Mutating a nanobody against a Burkholderiaceae protein

The starting design is a 124-residue nanobody that sits with all three CDR loops against a helix and the neighboring strand region of its target, a calcium/calmodulin dependent kinase II association family protein from Burkholderiaceae. Every structure and binding outcome described here is computed, not measured.

Target sequence: MNEEQRILAREQERAQAMIRADIETLSDILSDSLVWVHSSARVQSKSEFLQTLGARDTRYLDIEFDDCVVRIYGGAAVVTGLARMRAEIAGTEKSLRNRYTAVWSREGGRWRMISWQSTALPAEQASGVAR

Starting nanobody: QVQLQESGGGLVQAGGSLRLSCTVSGRTSSLSTMGWFRQAAGKGREFVAAMGSGTPSTYHTDSVKGRFTISKDSAKNTMYLQMNSLKPEDTAVYYCAHSRSVSPTGTEERYKNWGQGTQVTVSS

Here is the predicted structure of the unmutated complex.
């Protein structure tokens, strides 16, 4: 029950809620100050991100994480890792492999995500057929 | 890389209880999923229960809801299946499985690593 475990639980809950398009759960996990930067460099606020999921303009079909490291600095936590996502965007299924950084802030005794930043892996590292 | 070992199977009378264990070794993500499946003689493998490694949320198939409980002990890298009120139709080989997905799922194809299985036999 250490703070690292609490952050990882919030990360898994967030990702599960994204797959379910569970807007209520996401609204609790995401800070009102959220900045979400997609690997395309598109930037969304919390309300824009939630609207995109609620309208099903983006549908997350599956999410996997690897190499996650949590570092805690008082009231902030930084998570880095590798994310692999299957998503349907405008009716087309995409497979994404991104390095990411997520920043969490303690707000009123709860950890809420304030920043997501991702960078696409180079094509050699992002191959979906590697076994 | 992920290695799974089940234990705790055996012979039990109807109405009895067993607890299965699945010990996990090798490199795993803190945000993955663990599940239990079972296979009765002459049948396909069917989903029993799953849970995320980082979050307490769980998912059980309807036929075992209220009787079976999946849980974990992160300190021991061990997942459990507590089986109560056992019925003869629960007789099967029980497998633990690992998926890199964050989401508990009953979809067998999502699980890429499997244990060897442990036999559970429930007599009348």
């Amino acid at each position: 029950m250490n703070e690292e475990q609490r952050i990882l639980a919030r990360e898994q809950e967030r990702a599960q809620a994204m797959i379910r398009a569970d807007i209520e759960t996401l609204s609790d996990i995401l800070s009102d100050s959220l900045v979400w930067v997609h690997s395309s460099a598109r930037v969304q606020s919390k309300s824009e991100f939630l609207q995109t999921l609620g309208a099903r303009d983006t549908r997350y079909l599956d999410i996997e994480f690897d190499d996650c490291v949590v570092r805690i600095y008082g009231g902030a936590a930084v998570v880095t890792g590798l994310a692999r996502m299957r998503a349907e965007i405008a009716g087309t299924e995409k497979s994404l492999r991104n390095r990411y950084t997520a920043v969490w802030s303690r707000e009123g005794g709860r950890w809420r995500m304030i920043s997501w930043q991702s960078t696409a892996l180079p094509a050699e590292q992002a191959s979906g057929v590697a076994r | 890389q992920v290695q799974l070992q089940e234990s705790g199977g055996g012979l039990v009378q109807a109405g009895g209880s067993l607890r299965l264990s699945c010990t996990v070794s090798g490199r795993t993500s803190s945000l993955s999923t663990m599940g239990w499946f079972r296979q009765a003689a002459g049948k396909g493998r069917e989903f029993v229960a799953a849970m995320g490694s980082g979050t307490p949320s769980t998912y059980h198939t309807d036929s075992v809801k209220g009787r079976f409980t999946i849980s974990k002990d992160s300190a021991k890298n061990t997942m459990y299946l507590q089986m109560n009120s056992l019925k003869p139709e629960d007789t099967a080989v029980y497998y633990c499985a690992h998926s890199r997905s964050v989401s508990p799922t009953g979809t067998e194809e999502r699980y890429k690593n499997w244990g060897q299985g442990t036999q559970v036999t429930v007599s009348s």

Numbering is sequential along each chain and follows no antibody scheme. The binder's Leu31 lies against target Leu8, Gln12, Phe65 and Cys68, while its Val102 meets target Ala15, Ile63 and Phe65. All three loops make backbone hydrogen bonds to target Gln12. The binder's Arg100, Ser101 and Arg110 face an acidic row on the target, formed by Asp62, Glu64 and Asp66.

With G54V and S103N, the predicted affinity for the target rises. In CDR2, Gly54 offers only a backbone hydrogen bond to target Gln12; valine keeps it and adds packing against target Leu8, Ala9 and Gln12. In CDR3, Asn103 settles against target Ile19, which serine only grazes. Better coverage of the helix may outweigh the hydrogen bonds lost by binder Thr55 and Ser57, although neither mutation can be credited alone. This candidate becomes the baseline.

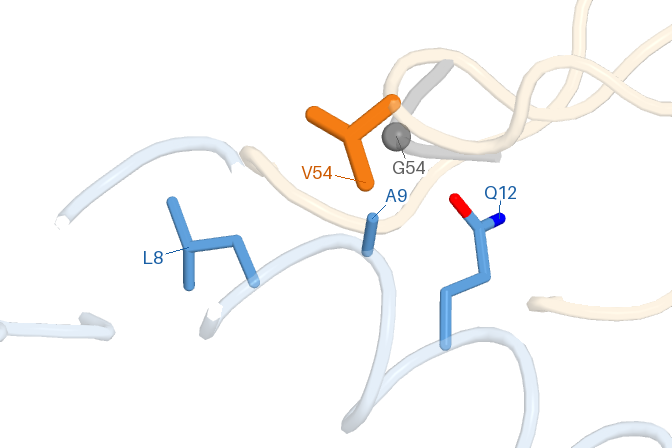
G54V beside target Leu8, Ala9 and Gln12, with the old side chain in gray, the new one in orange and target residues in blue. Here and below, any dashes link polar atoms that lie close in one sampled model; the discussion ignores those that don't recur across predictions.

The combination of S30P, L31I and N103Y is predicted to be strongly unfavorable. No reliable placement emerges for this candidate. Proline could constrain CDR1, isoleucine could fit poorly where leucine meets target Leu8 and Phe65, or tyrosine could crowd target Ile19. The baseline is unchanged.

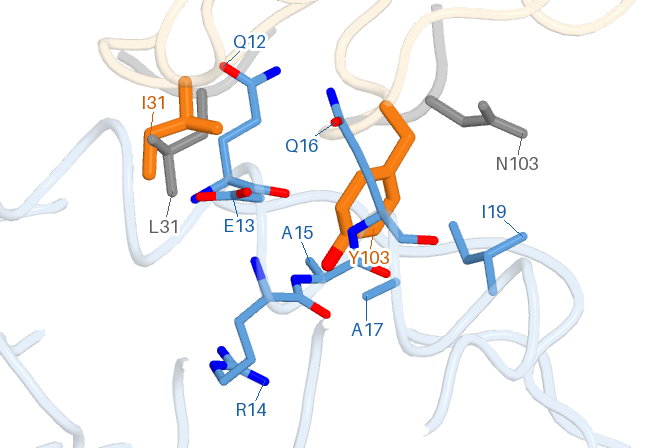
L31I and N103Y laid onto the earlier pose, with target residues including Gln12, Gln16 and Ile19.

The S30Q variant seems, in the model, to bind more strongly than the baseline. Ser30 in CDR1 hardly reaches target Leu8, whereas the longer glutamine rests against target Leu8 and Cys68 and hydrogen-bonds to the latter's backbone. Added reach with a polar tip probably explains the gain, and the mutation is carried forward.

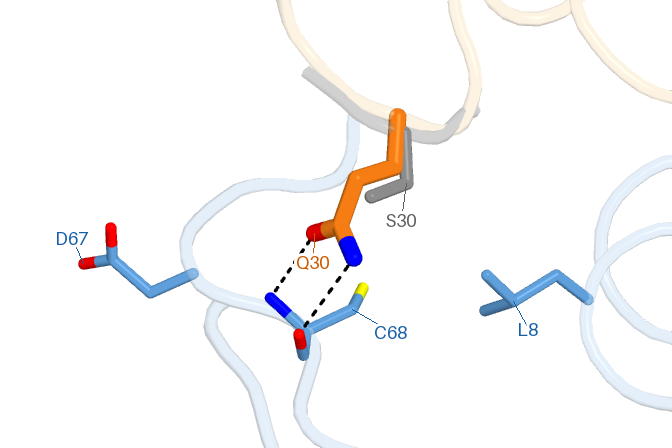
S30Q with target Leu8, Asp67 and Cys68.

With R27H, V54Q and R100E, computed affinity falls sharply. In the baseline, binder Arg27 forms a salt bridge with target Asp67, and binder Arg100 with target Glu64 and Asp66. These pairings vanish, and Glu100 brings a negative charge to an acidic surface. The binder's Gln54 also gives up valine's packing against target Ala9 and Gln12. Charge mismatch is a likely contributor, and the candidate is discarded.

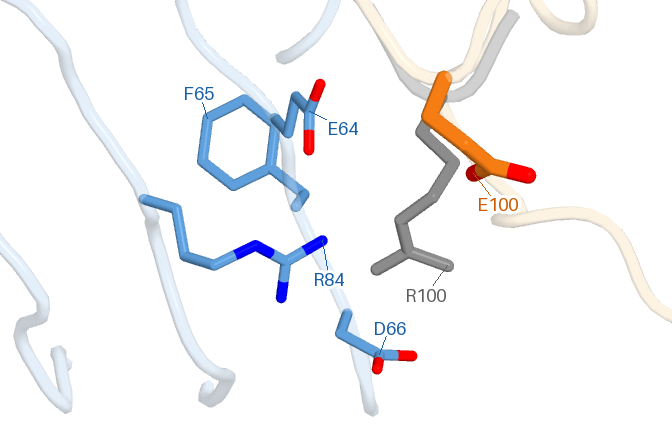
R100E with target Glu64, Phe65, Asp66 and Arg84.

Together, S32G, S57D and K112D are favorable for predicted binding. Asp57 in CDR2 gains a hydrogen bond to target Gln16, Gly32 in CDR1 preserves the backbone bond to target Gln12, and CDR3 position 112 has no lasting contact before or after. Elsewhere, binder Arg100 gains a backbone bond to target Phe65. CDR1 trades contacts: Thr28 now meets target Asp66, Leu31 replaces Gln30 in packing against target Cys68, and Ser29 and Leu31 each lose a hydrogen bond. The source of the benefit cannot be isolated, and all three mutations enter the baseline.

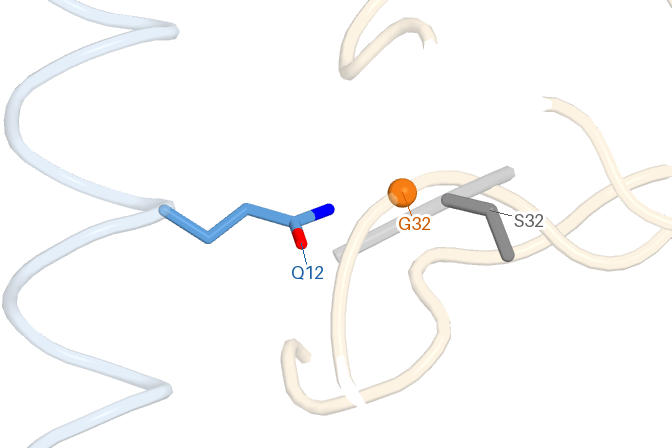
S32G with target Gln12.

The S53Y variant appears to bind less strongly than the baseline in the prediction. Both serine and tyrosine at this CDR2 position only brush target Gln12, so the ring adds no packing, while binder Thr28 slips from target Asp66. The local contacts do not explain the decline. Ser53 stays.

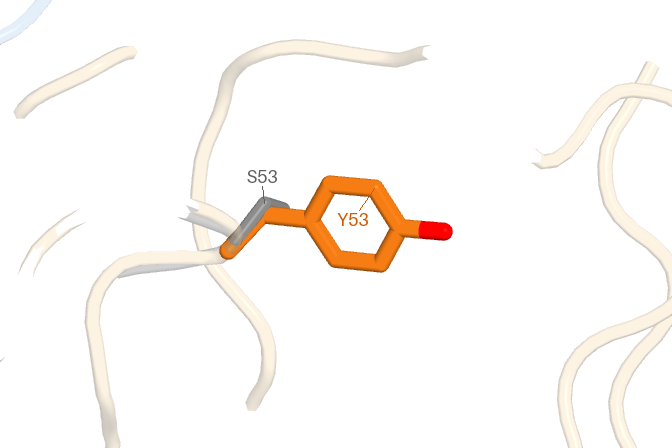
S53Y, with no target residue near enough to be drawn.

With L31F, G32S and G52A, modelled affinity drops steeply. The binder's Phe31 keeps leucine's partners and also reaches target Glu11 and Gln12, but the pose shifts. Binder position 32 loses its bond to target Gln12, and Asp57 its bond to target Gln16, while Ala52 in CDR2 remains marginal. The added bulk may displace the loops, so touching more residues need not mean a better fit. None of these mutations is kept.

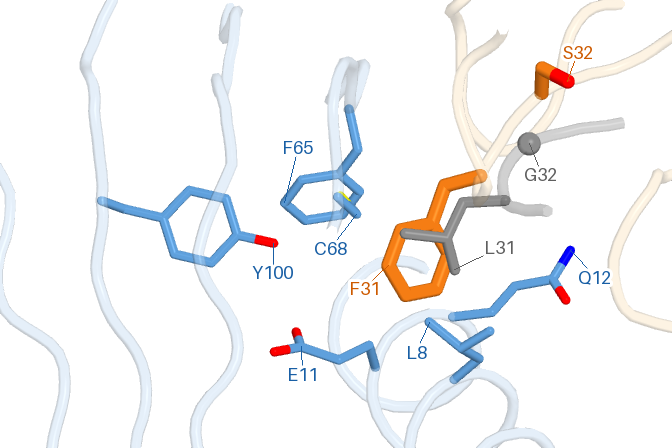
L31F and G32S with target Leu8, Glu11, Gln12, Phe65, Cys68 and Tyr100.

D57V, S101T and R110G are computed to be highly unfavorable as a set, and the candidate has no dependable pose. Valine cannot reproduce aspartate's hydrogen bond to target Gln16, and glycine cannot replace arginine's salt bridge to target Asp62. Threonine adds a methyl group where serine bonds to that same Asp62. Any of these could contribute, and the baseline stands.

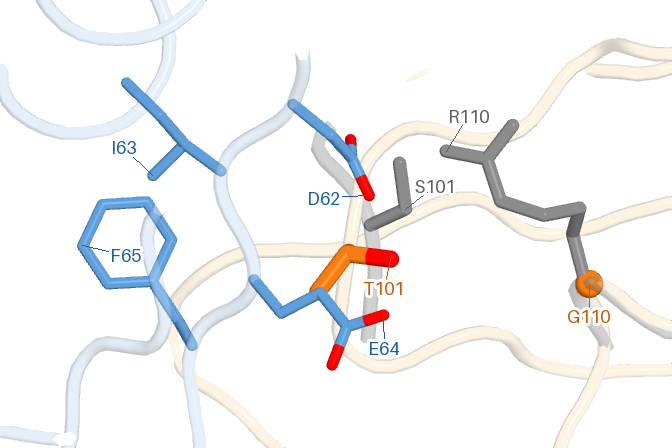
S101T and R110G laid onto the earlier pose, with target Asp62, Ile63, Glu64 and Phe65.

The variant carrying R27Q and S53D is expected to bind far less strongly than the baseline. The binder's Arg27 lies along target Asp67, Cys68 and Val69 and pairs with the aspartate, whereas glutamine merely skims target Asp66. Binder Asp53 stays peripheral, and Thr28 and Asp57 lose contacts. Both mutations make the binder more negative, which plausibly suits this acidic site poorly, and both are dropped.

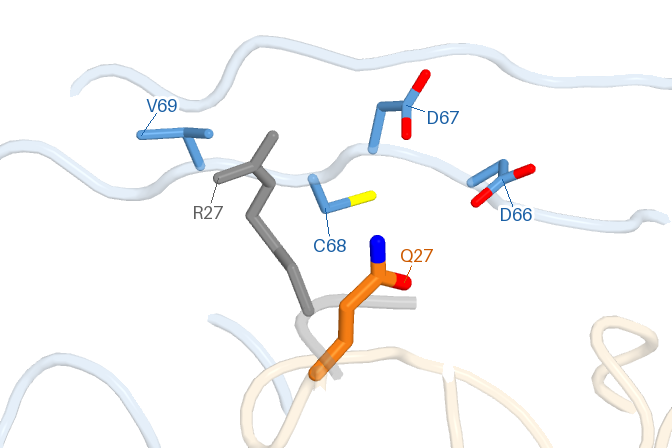
R27Q with target Asp66, Asp67, Cys68 and Val69.

With S101A and V102I in CDR3, predicted affinity falls a long way. Alanine lacks the hydroxyl that bonds to target Asp62. Isoleucine extends its packing to target Ile19 and Ile63 but loses the backbone bond to target Gln16, and binder Arg100 no longer rests on target Glu64. Extra nonpolar contact apparently fails to repay these losses, so the baseline is retained.

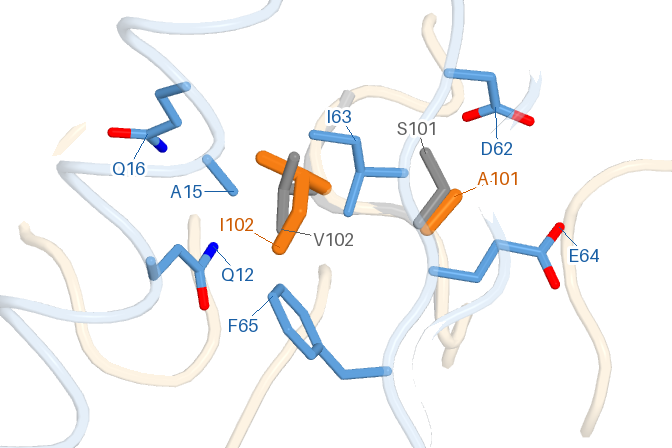
V102I and S101A with target residues including Ala15, Gln16, Asp62 and Ile63.

Pairing T28S with S101T is very unfavorable in the model, which finds no convincing placement. In the baseline, binder Thr28 hydrogen-bonds to target Asp66 and the Asp67 backbone, and binder Ser101 to target Asp62. Both mutations preserve a hydroxyl, which suggests that shape matters too. S101T has now appeared in two candidates without a reliable pose, though never alone. Neither mutation is adopted.

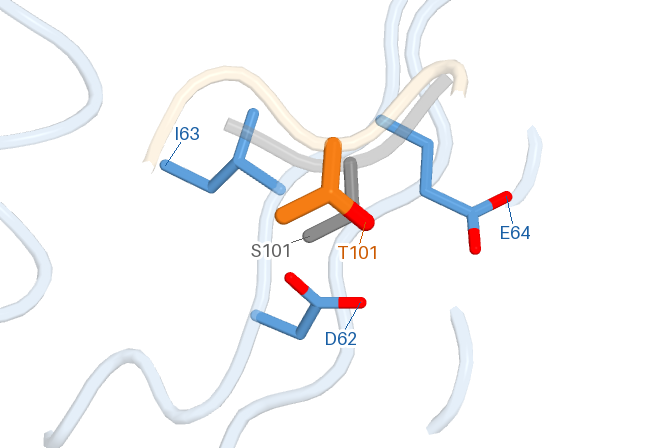
S101T laid onto the earlier pose, with target Asp62, Ile63 and Glu64.

The R27Y, S53H and N103V variant seems, by computation, to bind much more weakly than the baseline. Tyrosine holds none of arginine's contacts with target Asp67, Cys68 and Val69, and its CDR1 neighbors Thr28 and Gln30 lose packing. Binder positions 53 and 103 are marginal before and after, making the lost arginine the likeliest cause. The candidate is set aside.

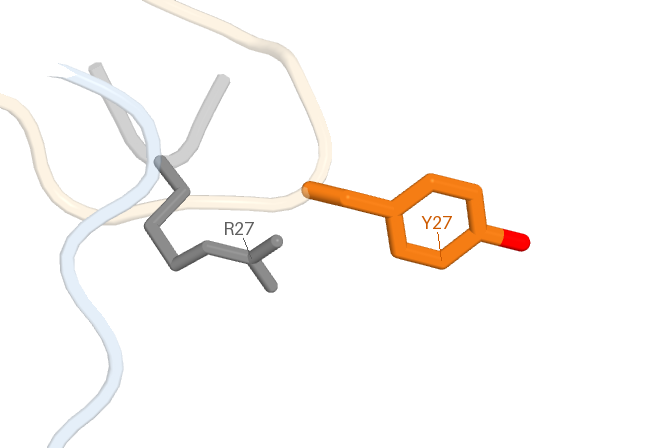
R27Y, with the old binder laid onto the new pose and no target residue close enough to be drawn.

With T28V and G52N, expected affinity declines greatly. Valine resembles threonine in shape but lacks its hydroxyl, and the hold on target Asp66 and Asp67 disappears. The binder's Asn52 gains packing and a hydrogen bond with target Gln12, yet its Val54 and Thr55 stop packing there and its Asp57 releases target Gln16. The new contact may come at the expense of established ones, and the baseline remains.

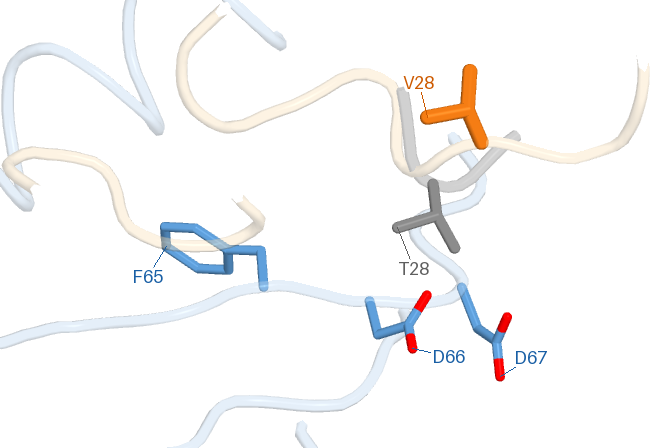
T28V with target Phe65, Asp66 and Asp67.

L31R alone is predicted to be severely unfavorable. The candidate cannot be placed with confidence, probably because a long, charged side chain is ill suited to the nonpolar patch of target Leu8, Phe65 and Cys68 that leucine covers. Leucine is kept.

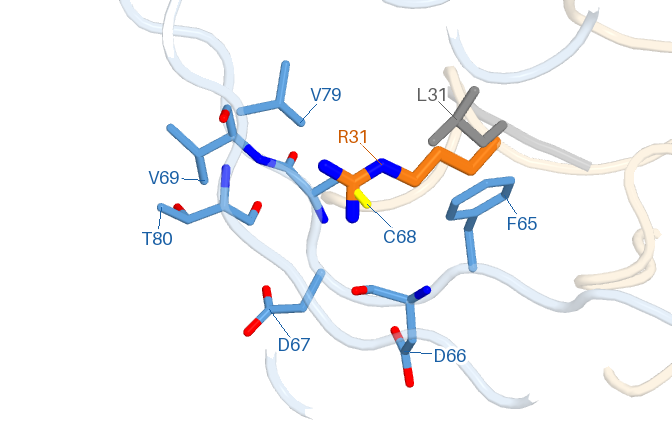
L31R laid onto the earlier pose, with target residues including Phe65, Asp67, Cys68 and Val69.

The V102R variant is modelled as binding far less strongly than the baseline, again without a trustworthy pose. The binder's Val102 fits among target Gln12, Ala15, Gln16 and Phe65 while its backbone pairs with target Ile63. Arginine is presumably too large and polar for this space between helix and strand, despite the acidic residues nearby, and is not adopted.

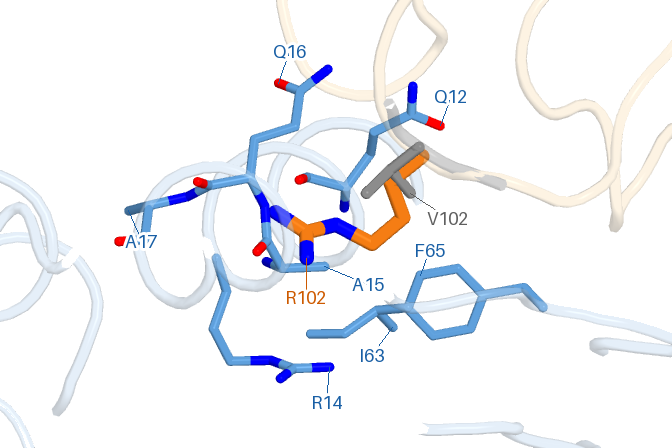
V102R laid onto the earlier pose, with target residues including Gln12, Ala15, Gln16, Ile63 and Phe65.

The best design overall carries S30Q, S32G, G54V, S57D, S103N and K112D. It is predicted to bind far better than the starting nanobody, and its interface is modelled with confidence.

Final nanobody: QVQLQESGGGLVQAGGSLRLSCTVSGRTSQLGTMGWFRQAAGKGREFVAAMGSVTPDTYHTDSVKGRFTISKDSAKNTMYLQMNSLKPEDTAVYYCAHSRSVNPTGTEERYDNWGQGTQVTVSS

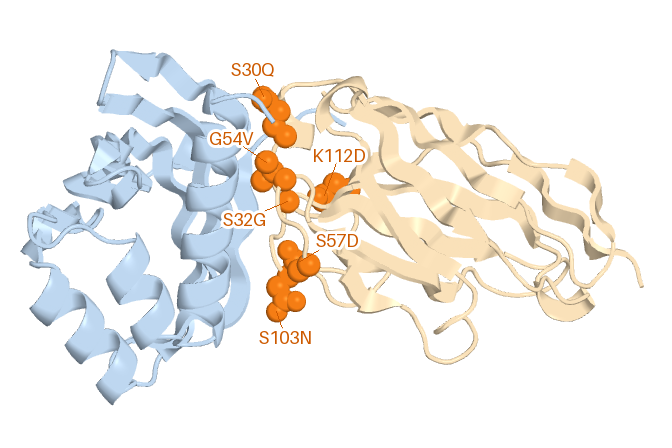
The final complex, with the target in pale blue, the binder in pale orange and side chains that differ from the start as orange spheres.

Against this target, the predictions favor a binder with modestly sized aliphatic side chains at the center: Leu31 on target Leu8, Phe65 and Cys68, Val102 between helix and strand, and Val54 along the helix. Around them, the binder's Gln30 reaches target Leu8, its Gly32 backbone and Thr55 bond to target Gln12, and its Asp57 bonds to target Gln16. The acidic edge is best met by arginines and small hydroxyl residues, with binder Arg27, Arg100 and Arg110 paired to target Asp67, Asp66 and Asp62 respectively, and binder Thr28 and Ser101 adding hydrogen bonds.

Single mutations argue against arginine at binder positions 31 and 102 and tyrosine at 53. With less certainty about individual causes, the combined mutations argue against removing the interface arginines, altering Thr28 or Ser101, or adding bulk that gains contact at the cost of existing hydrogen bonds.